# Side-chain substitutions in a minibinder against a RidA family protein

The target is a RidA family protein from Gammaproteobacteria.

Target sequence: MTIDRYGLVNEPGRPCMSLALATDCWMTVCATAPERVPDVADQTRQVLDILDYYLEESGVSMDDGLLTAMVWLKDITDYAAMNDVWNDWIGERSAPVRCCLQANMARPEMLVEIKLIAAR

Starting binder sequence: SLIERHEAEAEEAADNGISLEELKALFRAMYRELLQSPDAKPGDLSRLRKLYFKLKKRVKAREAAQ

Backbone model:
């Protein structure tokens, strides 16, 4: 089994981690918005763009390959605004299994975090 | 812009009878080029993906009619 790792973070003062990784059969990626504007729709778009980057790097099907998604929101009242962006992003793809939860985020300005698992 | 050139190229290919497999290959190449571009903007991949599905429907309909 080969493991490809992407987006390696290994800098002083930051957590050591990979933003994404892929095995022979699946990949995973997790992201928050790099620019923390106080707008959950904007932050969701930024997160989904990052997920798109690593989905393409991992060779995930353009039509079908999303397996599961975990969505964390700082404030559950943002659920509808996040879903509008999410549903547009899903478009005509087969949708993954998804959970969405309210959580205390690692930083107060983080409004959304999304982890995705996809087949490759 | 690179995304606008990609959009125009893809529309022309669809008008000229591209196969579904060729369309997929074209979009994978365009995605890779966009990912390497310093001028890529947030949302450019999403724009390209939406166009892929639009053109995929057109190509599939043409192939089914043959």
């Amino acid at each position: 089994m080969t493991i490809d790792r992407y987006g390696l973070v290994n800098e002083p003062g930051r957590p050591c981690m990979s933003l994404a990784l892929a095995t022979d059969c699946w990949m995973t990626v997790c992201a928050t918005a790099p620019e923390r504007v106080p707008d959950v729709a904007d932050q969701t778009r930024q997160v989904l763009d990052i997920l798109d980057y690593y989905l393409e790097e991992s060779g995930v099907s353009m039509d079908d390959g999303l397996l599961t998604a975990m969505v964390w929101l700082k404030d559950i009242t943002d659920y509808a605004a996040m879903n509008d962006v999410w549903n547009d992003w899903i478009g005509e793809r087969s949708a993954p299994v998804r959970c969405c939860l309210q959580a205390n985020m690692a930083r107060p300005e983080m409004l959304v975090e999304i982890k995705l698992i996809a087949a490759r | 812009s690179l995304i606008e050139r990609h959009e125009a190229e893809a529309e022309e290919a669809a008008d000229n009878g591209i196969s579904l497999e060729e369309l997929k290959a074209l979009f994978r190449a365009m995605y890779r080029e966009l990912l390497q571009s310093p001028d890529a903007k947030p949302g450019d991949l999403s724009r390209l993906r939406k166009l892929y599905f639009k053109l995929k429907k057109r190509v599939k309909a043409r192939e089914a009619a043959q």

Every structure and binding outcome here comes from computation, and none from measurement.

## 1. Y31W, R32I and R49M

With Y31W, R32I and R49M, computed binding goes down relative to the starting design. In the binder's second helix, Y31 originally rests against target E56 and M62, while R32 only grazes E56. In its third helix, R49 forms a salt bridge with target D52. Methionine cannot supply that charge, and tryptophan may crowd its neighbours, but the mutant has no reliable placement from which to judge either effect.

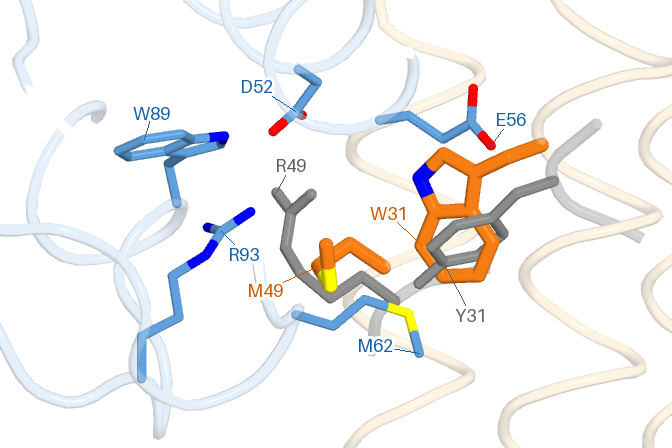
Y31W and R49M near target D52, E56, M62 and R93, with old side chains in gray, new ones in orange and target residues in blue. Each close-up shows one of several predicted models, with close polar atoms joined by dashes; a bond that most other predictions lack is treated as absent in the text.

## 2. R49Y and Y52I

Pairing R49Y with Y52I reduces predicted binding, so the starting design stays. Binder Y52, in helix 3, lies against target M62 and D63 and hydrogen-bonds to the latter. Isoleucine has no hydroxyl for that bond, and tyrosine at 49 has no charge for target D52. Either loss could matter, though the mutant's contacts are uncertain.

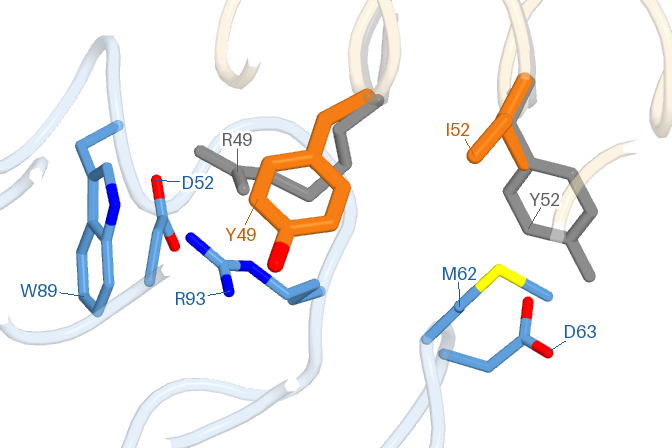
R49Y and Y52I superimposed on the earlier complex, beside target D52, M62, D63 and R93.

## 3. K24Y, G43H and R49Q

The combination of K24Y, G43H and R49Q is expected to hurt. Binder K24 normally touches target M62, and the loop residue G43 skims target D49. The mutant cannot be placed with confidence. Like the previous two, it removes the charge at binder position 49, which suggests a shared cause without isolating it.

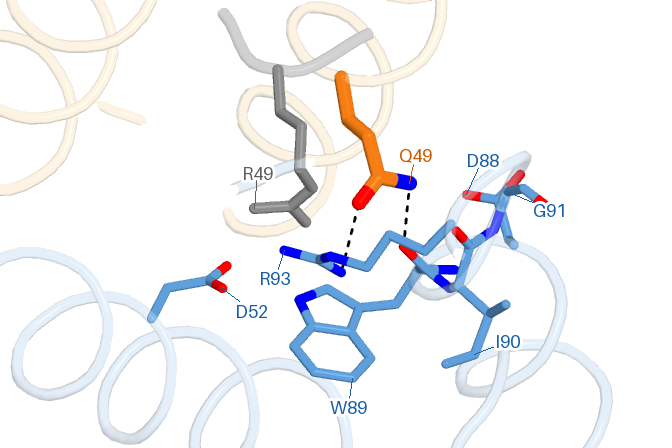
R49Q among target D52, D88, W89 and R93.

## 4. L26R and L35F

L26R with L35F improves predicted binding, and this mutant becomes the best design so far. Both sit in helix 2, where position 26 makes no lasting target contact before or after. Binder L35 leans on target Y53 and E56, and phenylalanine extends that contact to D52. A broader ring covering more of the target helix is the likelier explanation, although the substitutions are not tested separately.

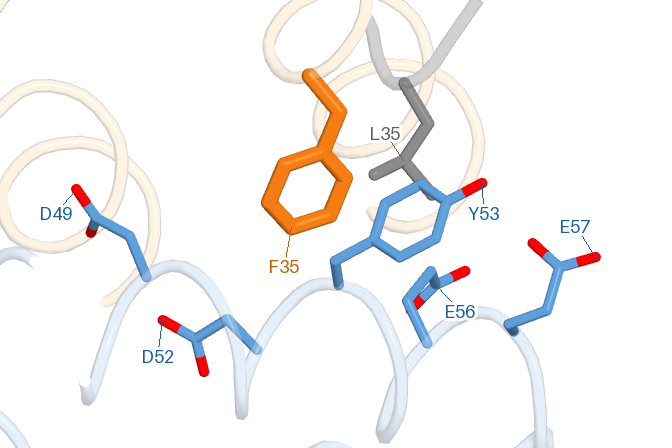
L35F beside target D52, Y53 and E56.

## 5. E12A, A25D, R28K and L55I

When E12A, A25D, R28K and L55I are added, computed binding goes down sharply. Of the binder residues replaced, only R28 in helix 2 steadily engages the target: it pairs with E56, lies against M62 and hydrogen-bonds to the backbone of G59 and V60. Lysine keeps the charge but lacks arginine's branched array of hydrogen-bond donors. That may explain why no dependable complex emerges, though the other substitutions could contribute.

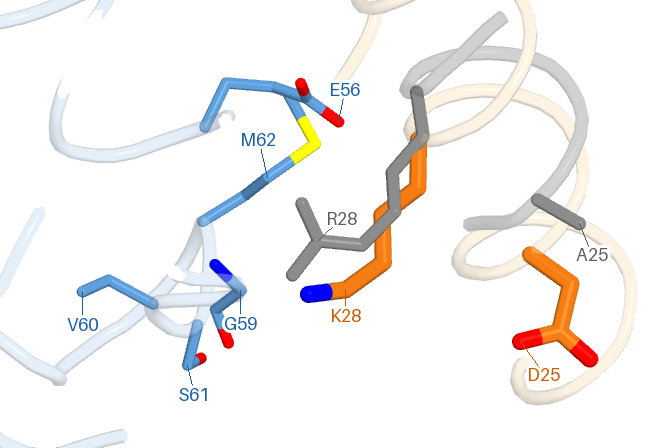
R28K and A25D with target E56, G59, V60 and M62.

## 6. Y31F, L45A and S46T

Together, Y31F, L45A and S46T are expected to help, and all are carried forward. In the preceding design, binder Y31 contacts only target M62, whereas F31 also meets E56. In helix 3, the smaller A45 still touches target D52, and T46 exchanges serine's hydrogen bond to target D88 for a packing contact. The helices may fit the surface more comfortably, but no single substitution can take the credit.

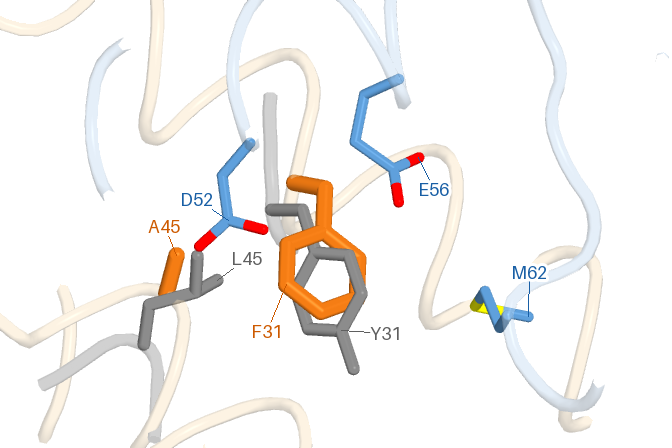
Y31F and L45A alongside target D52, E56 and M62.

## 7. P42W, Y52N, K56Y and K57H

Predicted binding is greatly reduced by P42W, Y52N, K56Y and K57H. Beforehand, binder P42 only brushes target R45 and D49, but helix 3 is well engaged: Y52 hydrogen-bonds to target D63, and K56 and K57 form salt bridges with target D63 and E92, respectively. The mutant has no trustworthy bound arrangement, plausibly because it strips an aromatic ring and positive charge from an acidic contact area.

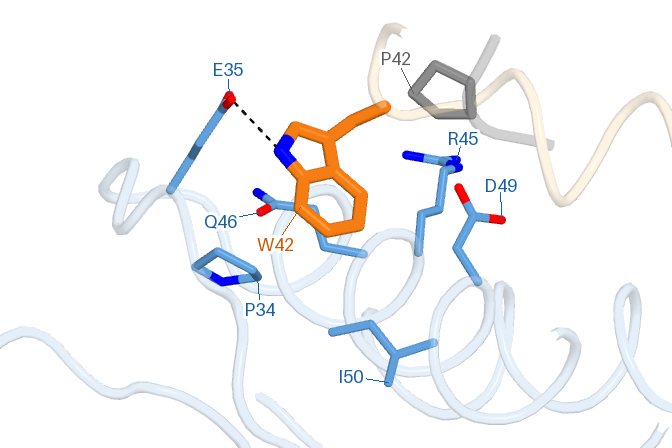
P42W near target E35, R45, Q46 and D49.

## 8. Y52K

Y52K alone sends computed binding steeply down. The binder's tyrosine offers a ring to target M62 and a hydrogen bond to target D63. Lysine might seem a natural partner for aspartate, yet the mutant finds no well-defined position on the target. The site appears to need the shape of tyrosine, its hydroxyl or both, which a flexible cation does not replace.

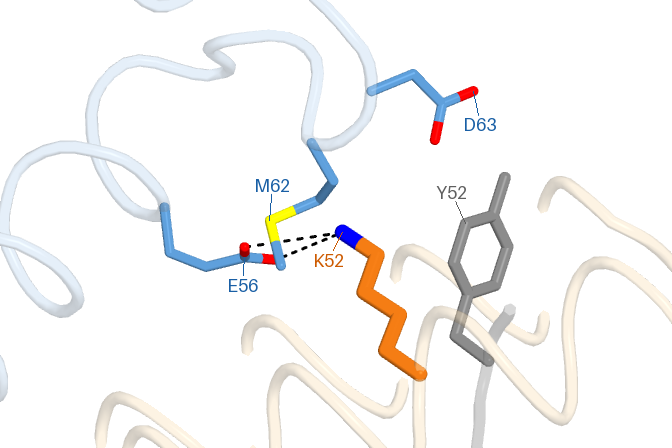
Y52K with target E56, M62 and D63.

## 9. F35H

The single substitution F35H is expected to hurt. Histidine touches the same target residues as phenylalanine, D52, Y53 and E56, while elsewhere binder R49 loses a hydrogen bond to the backbone of target W89. The local contacts do not explain the decline. A smaller, more polar ring may bury less favorably or shift the binder a little.

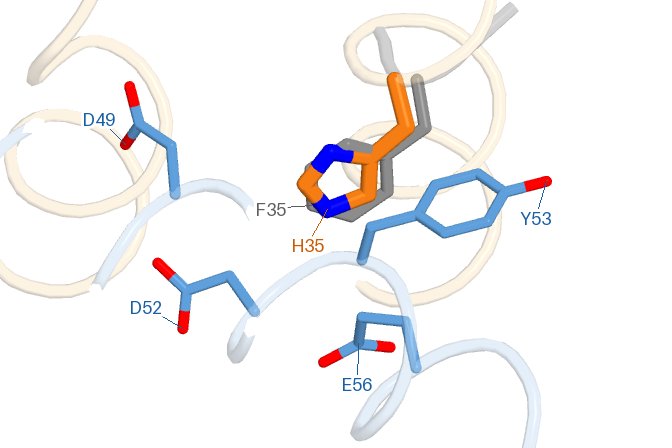
F35H next to target D49, D52, Y53 and E56.

## 10. F31L, R49E and F53M

Combining F31L, R49E and F53M strongly reduces predicted binding. In the best design so far, binder F31 covers target E56 and M62, and binder F53 lies along target E92 and R93. Both rings are removed, and the arginine paired with target D52 becomes an acid. Repulsion and poorer packing are reasonable suspects, but the mutant's interface is too uncertain to confirm either.

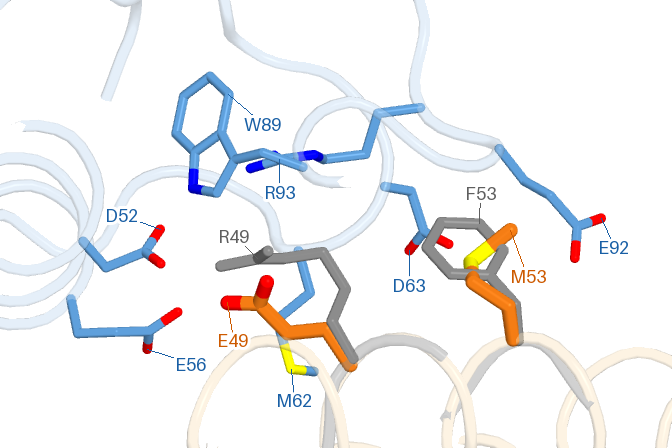
R49E and F53M overlaid on the earlier complex, with target D52, W89, E92 and R93.

## 11. R28N, F35N, R49E and F53K

Computed binding falls a long way with R28N, F35N, R49E and F53K. The binder gives up the arginines that pair with target E56 and D52, along with the rings that meet target Y53 and R93. No convincing complex is predicted, and with so much altered the loss cannot be assigned to one position.

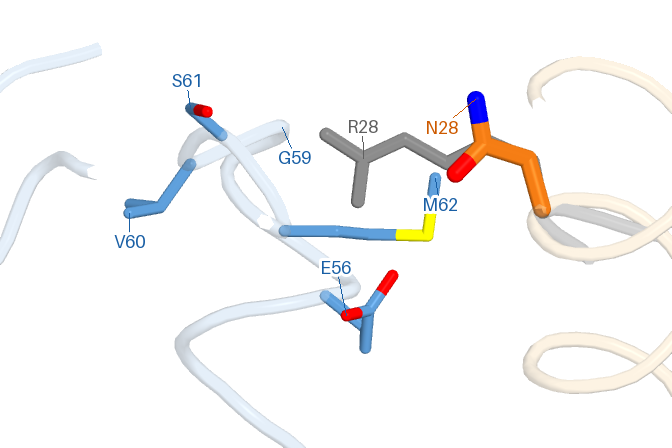
R28N superimposed on the earlier complex, near target E56, G59, V60 and M62.

## 12. I3A and R47E

With I3A and R47E, computed binding goes up, giving a new best design so far. Binder position 3, in helix 1, has no persistent target contact in either form. Neither does R47 in helix 3, and its replacement puts a glutamate near the like-charged target D88. These contacts do not account for the gain.

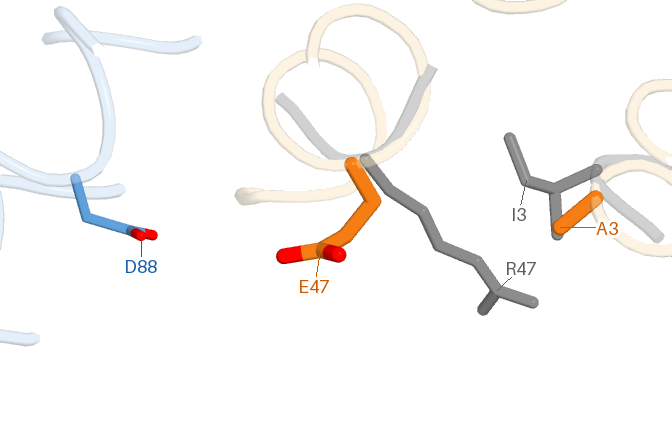
R47E and I3A shown with target D88.

## 13. A14F, A29E, D44Q and L55I

Predicted binding is improved by A14F, A29E, D44Q and L55I, and all are kept. These positions span the binder's three helices, and none holds a target contact before or after, so any effect is presumably indirect. L55I also appears in mutant 5, and its presence here makes it a less likely cause of that decline.

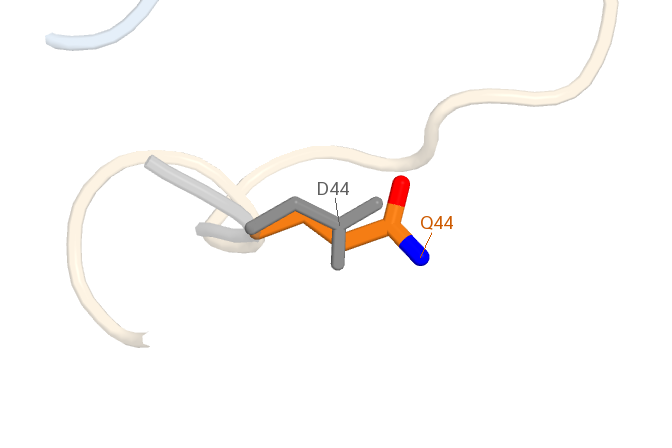
D44Q on the binder, with no target residue near enough to draw.

## 14. P42K

P42K is expected to help, and it joins the best design so far. Proline, in the binder loop before helix 3, contacts only target R45. Lysine retains that contact, lies along target D42 and Q46, and forms salts bridges with target E35 and D42. Its long, positively charged side chain seems to recruit an acidic patch beyond the reach of proline.

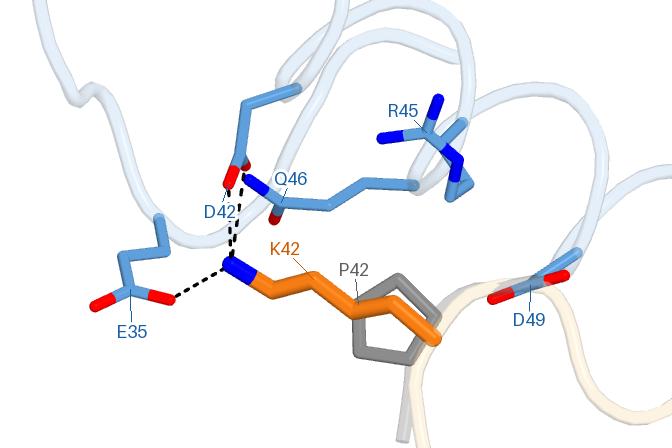
P42K among target E35, D42, R45 and Q46.

## 15. R28S

On its own, R28S causes a large drop in predicted binding. Serine scarcely reaches target E56 and M62, and the salt bridge to E56 and the hydrogen bonds to the target backbone at G59 and V60 disappear. Binder K24 also loses contact with target M62. This mutant isolates the importance of R28, whose length, charge and hydrogen bonding probably work together.

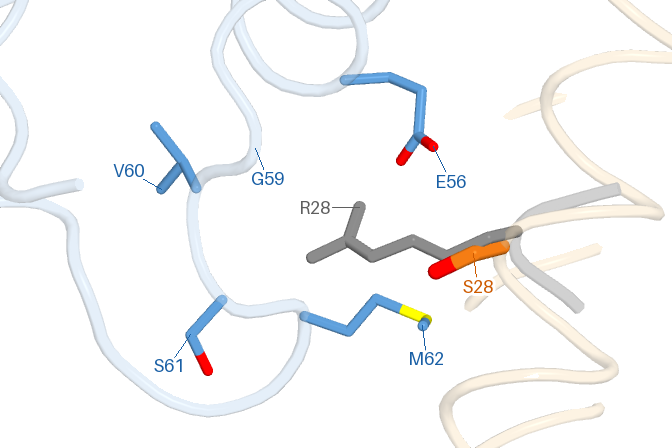
R28S beside target E56, G59, V60 and M62.

## 16. K24R, F35R and K41N

K24R, F35R and K41N together are expected to hurt considerably, and none is kept. Before the change, binder K24 touches target M62 and pairs with D63, binder F35 covers target D52, Y53 and E56, and binder K41 only grazes target D49. The mutant's placement is unresolved. Losing the nonpolar ring at 35 is a plausible cause, consistent with F35H, though the other substitutions may share responsibility.

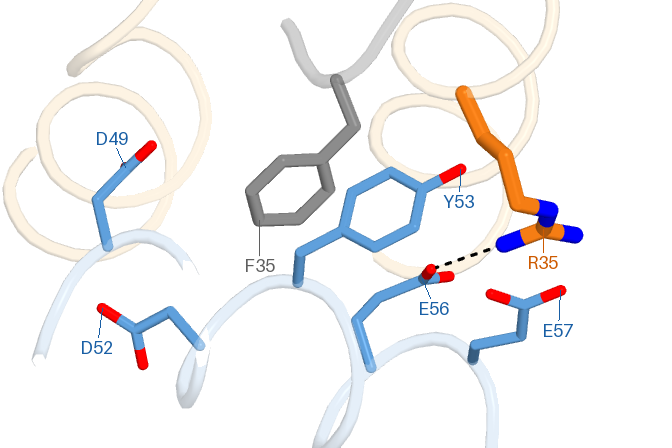
F35R near target D52, Y53, E56 and E57.

## The resulting design

The best design overall is mutant 14, whose predicted binding is greatly improved over the start and whose interface is modelled with confidence. It carries I3A, A14F, L26R, A29E, Y31F, L35F, P42K, D44Q, L45A, S46T, R47E and L55I.

Final binder sequence: SLAERHEAEAEEAFDNGISLEELKARFREMFRELFQSPDAKKGQATELRKLYFKIKKRVKAREAAQ

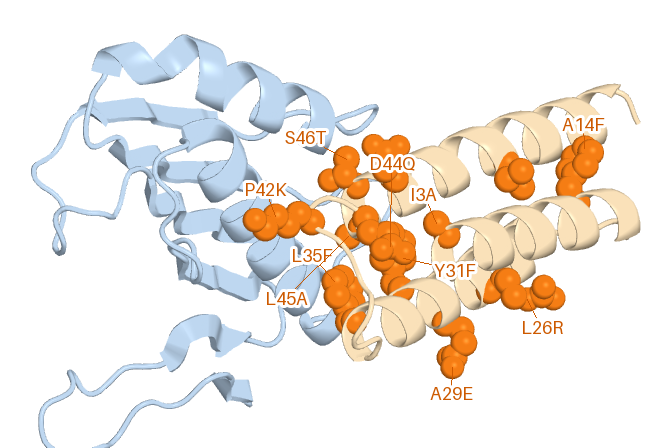
The whole final complex, with the target in pale blue, the binder in pale orange and side chains that differ from the start as orange spheres.

## What this target wants from a binder

The predictions favor positive side chains placed to meet a largely acidic surface. The clearest cases are arginine at binder position 28, for target E56 and the nearby backbone, and lysine at 42, for target E35 and D42. Binder R49, K56 and K57 pair with target D52, D63 and E92, respectively, though they are changed only alongside other residues. Binder K50 pairs with target D88 and is never varied.

Among these charges, the predictions favor aromatic rings: phenylalanine at binder position 35 against target Y53, and tyrosine at 52 against target M62 and D63. Binder F27 and F31 also surround target M62, and binder F53 meets target E92 and R93, although their individual contributions are untested.

The changes to avoid, by these predictions, are shortening binder R28, making position 35 polar, exchanging Y52 for lysine and, less certainly, neutralizing or reversing the charge of R49. Added positive charge is expected to help where it reaches new acidic partners, but not where it displaces a well-packed ring.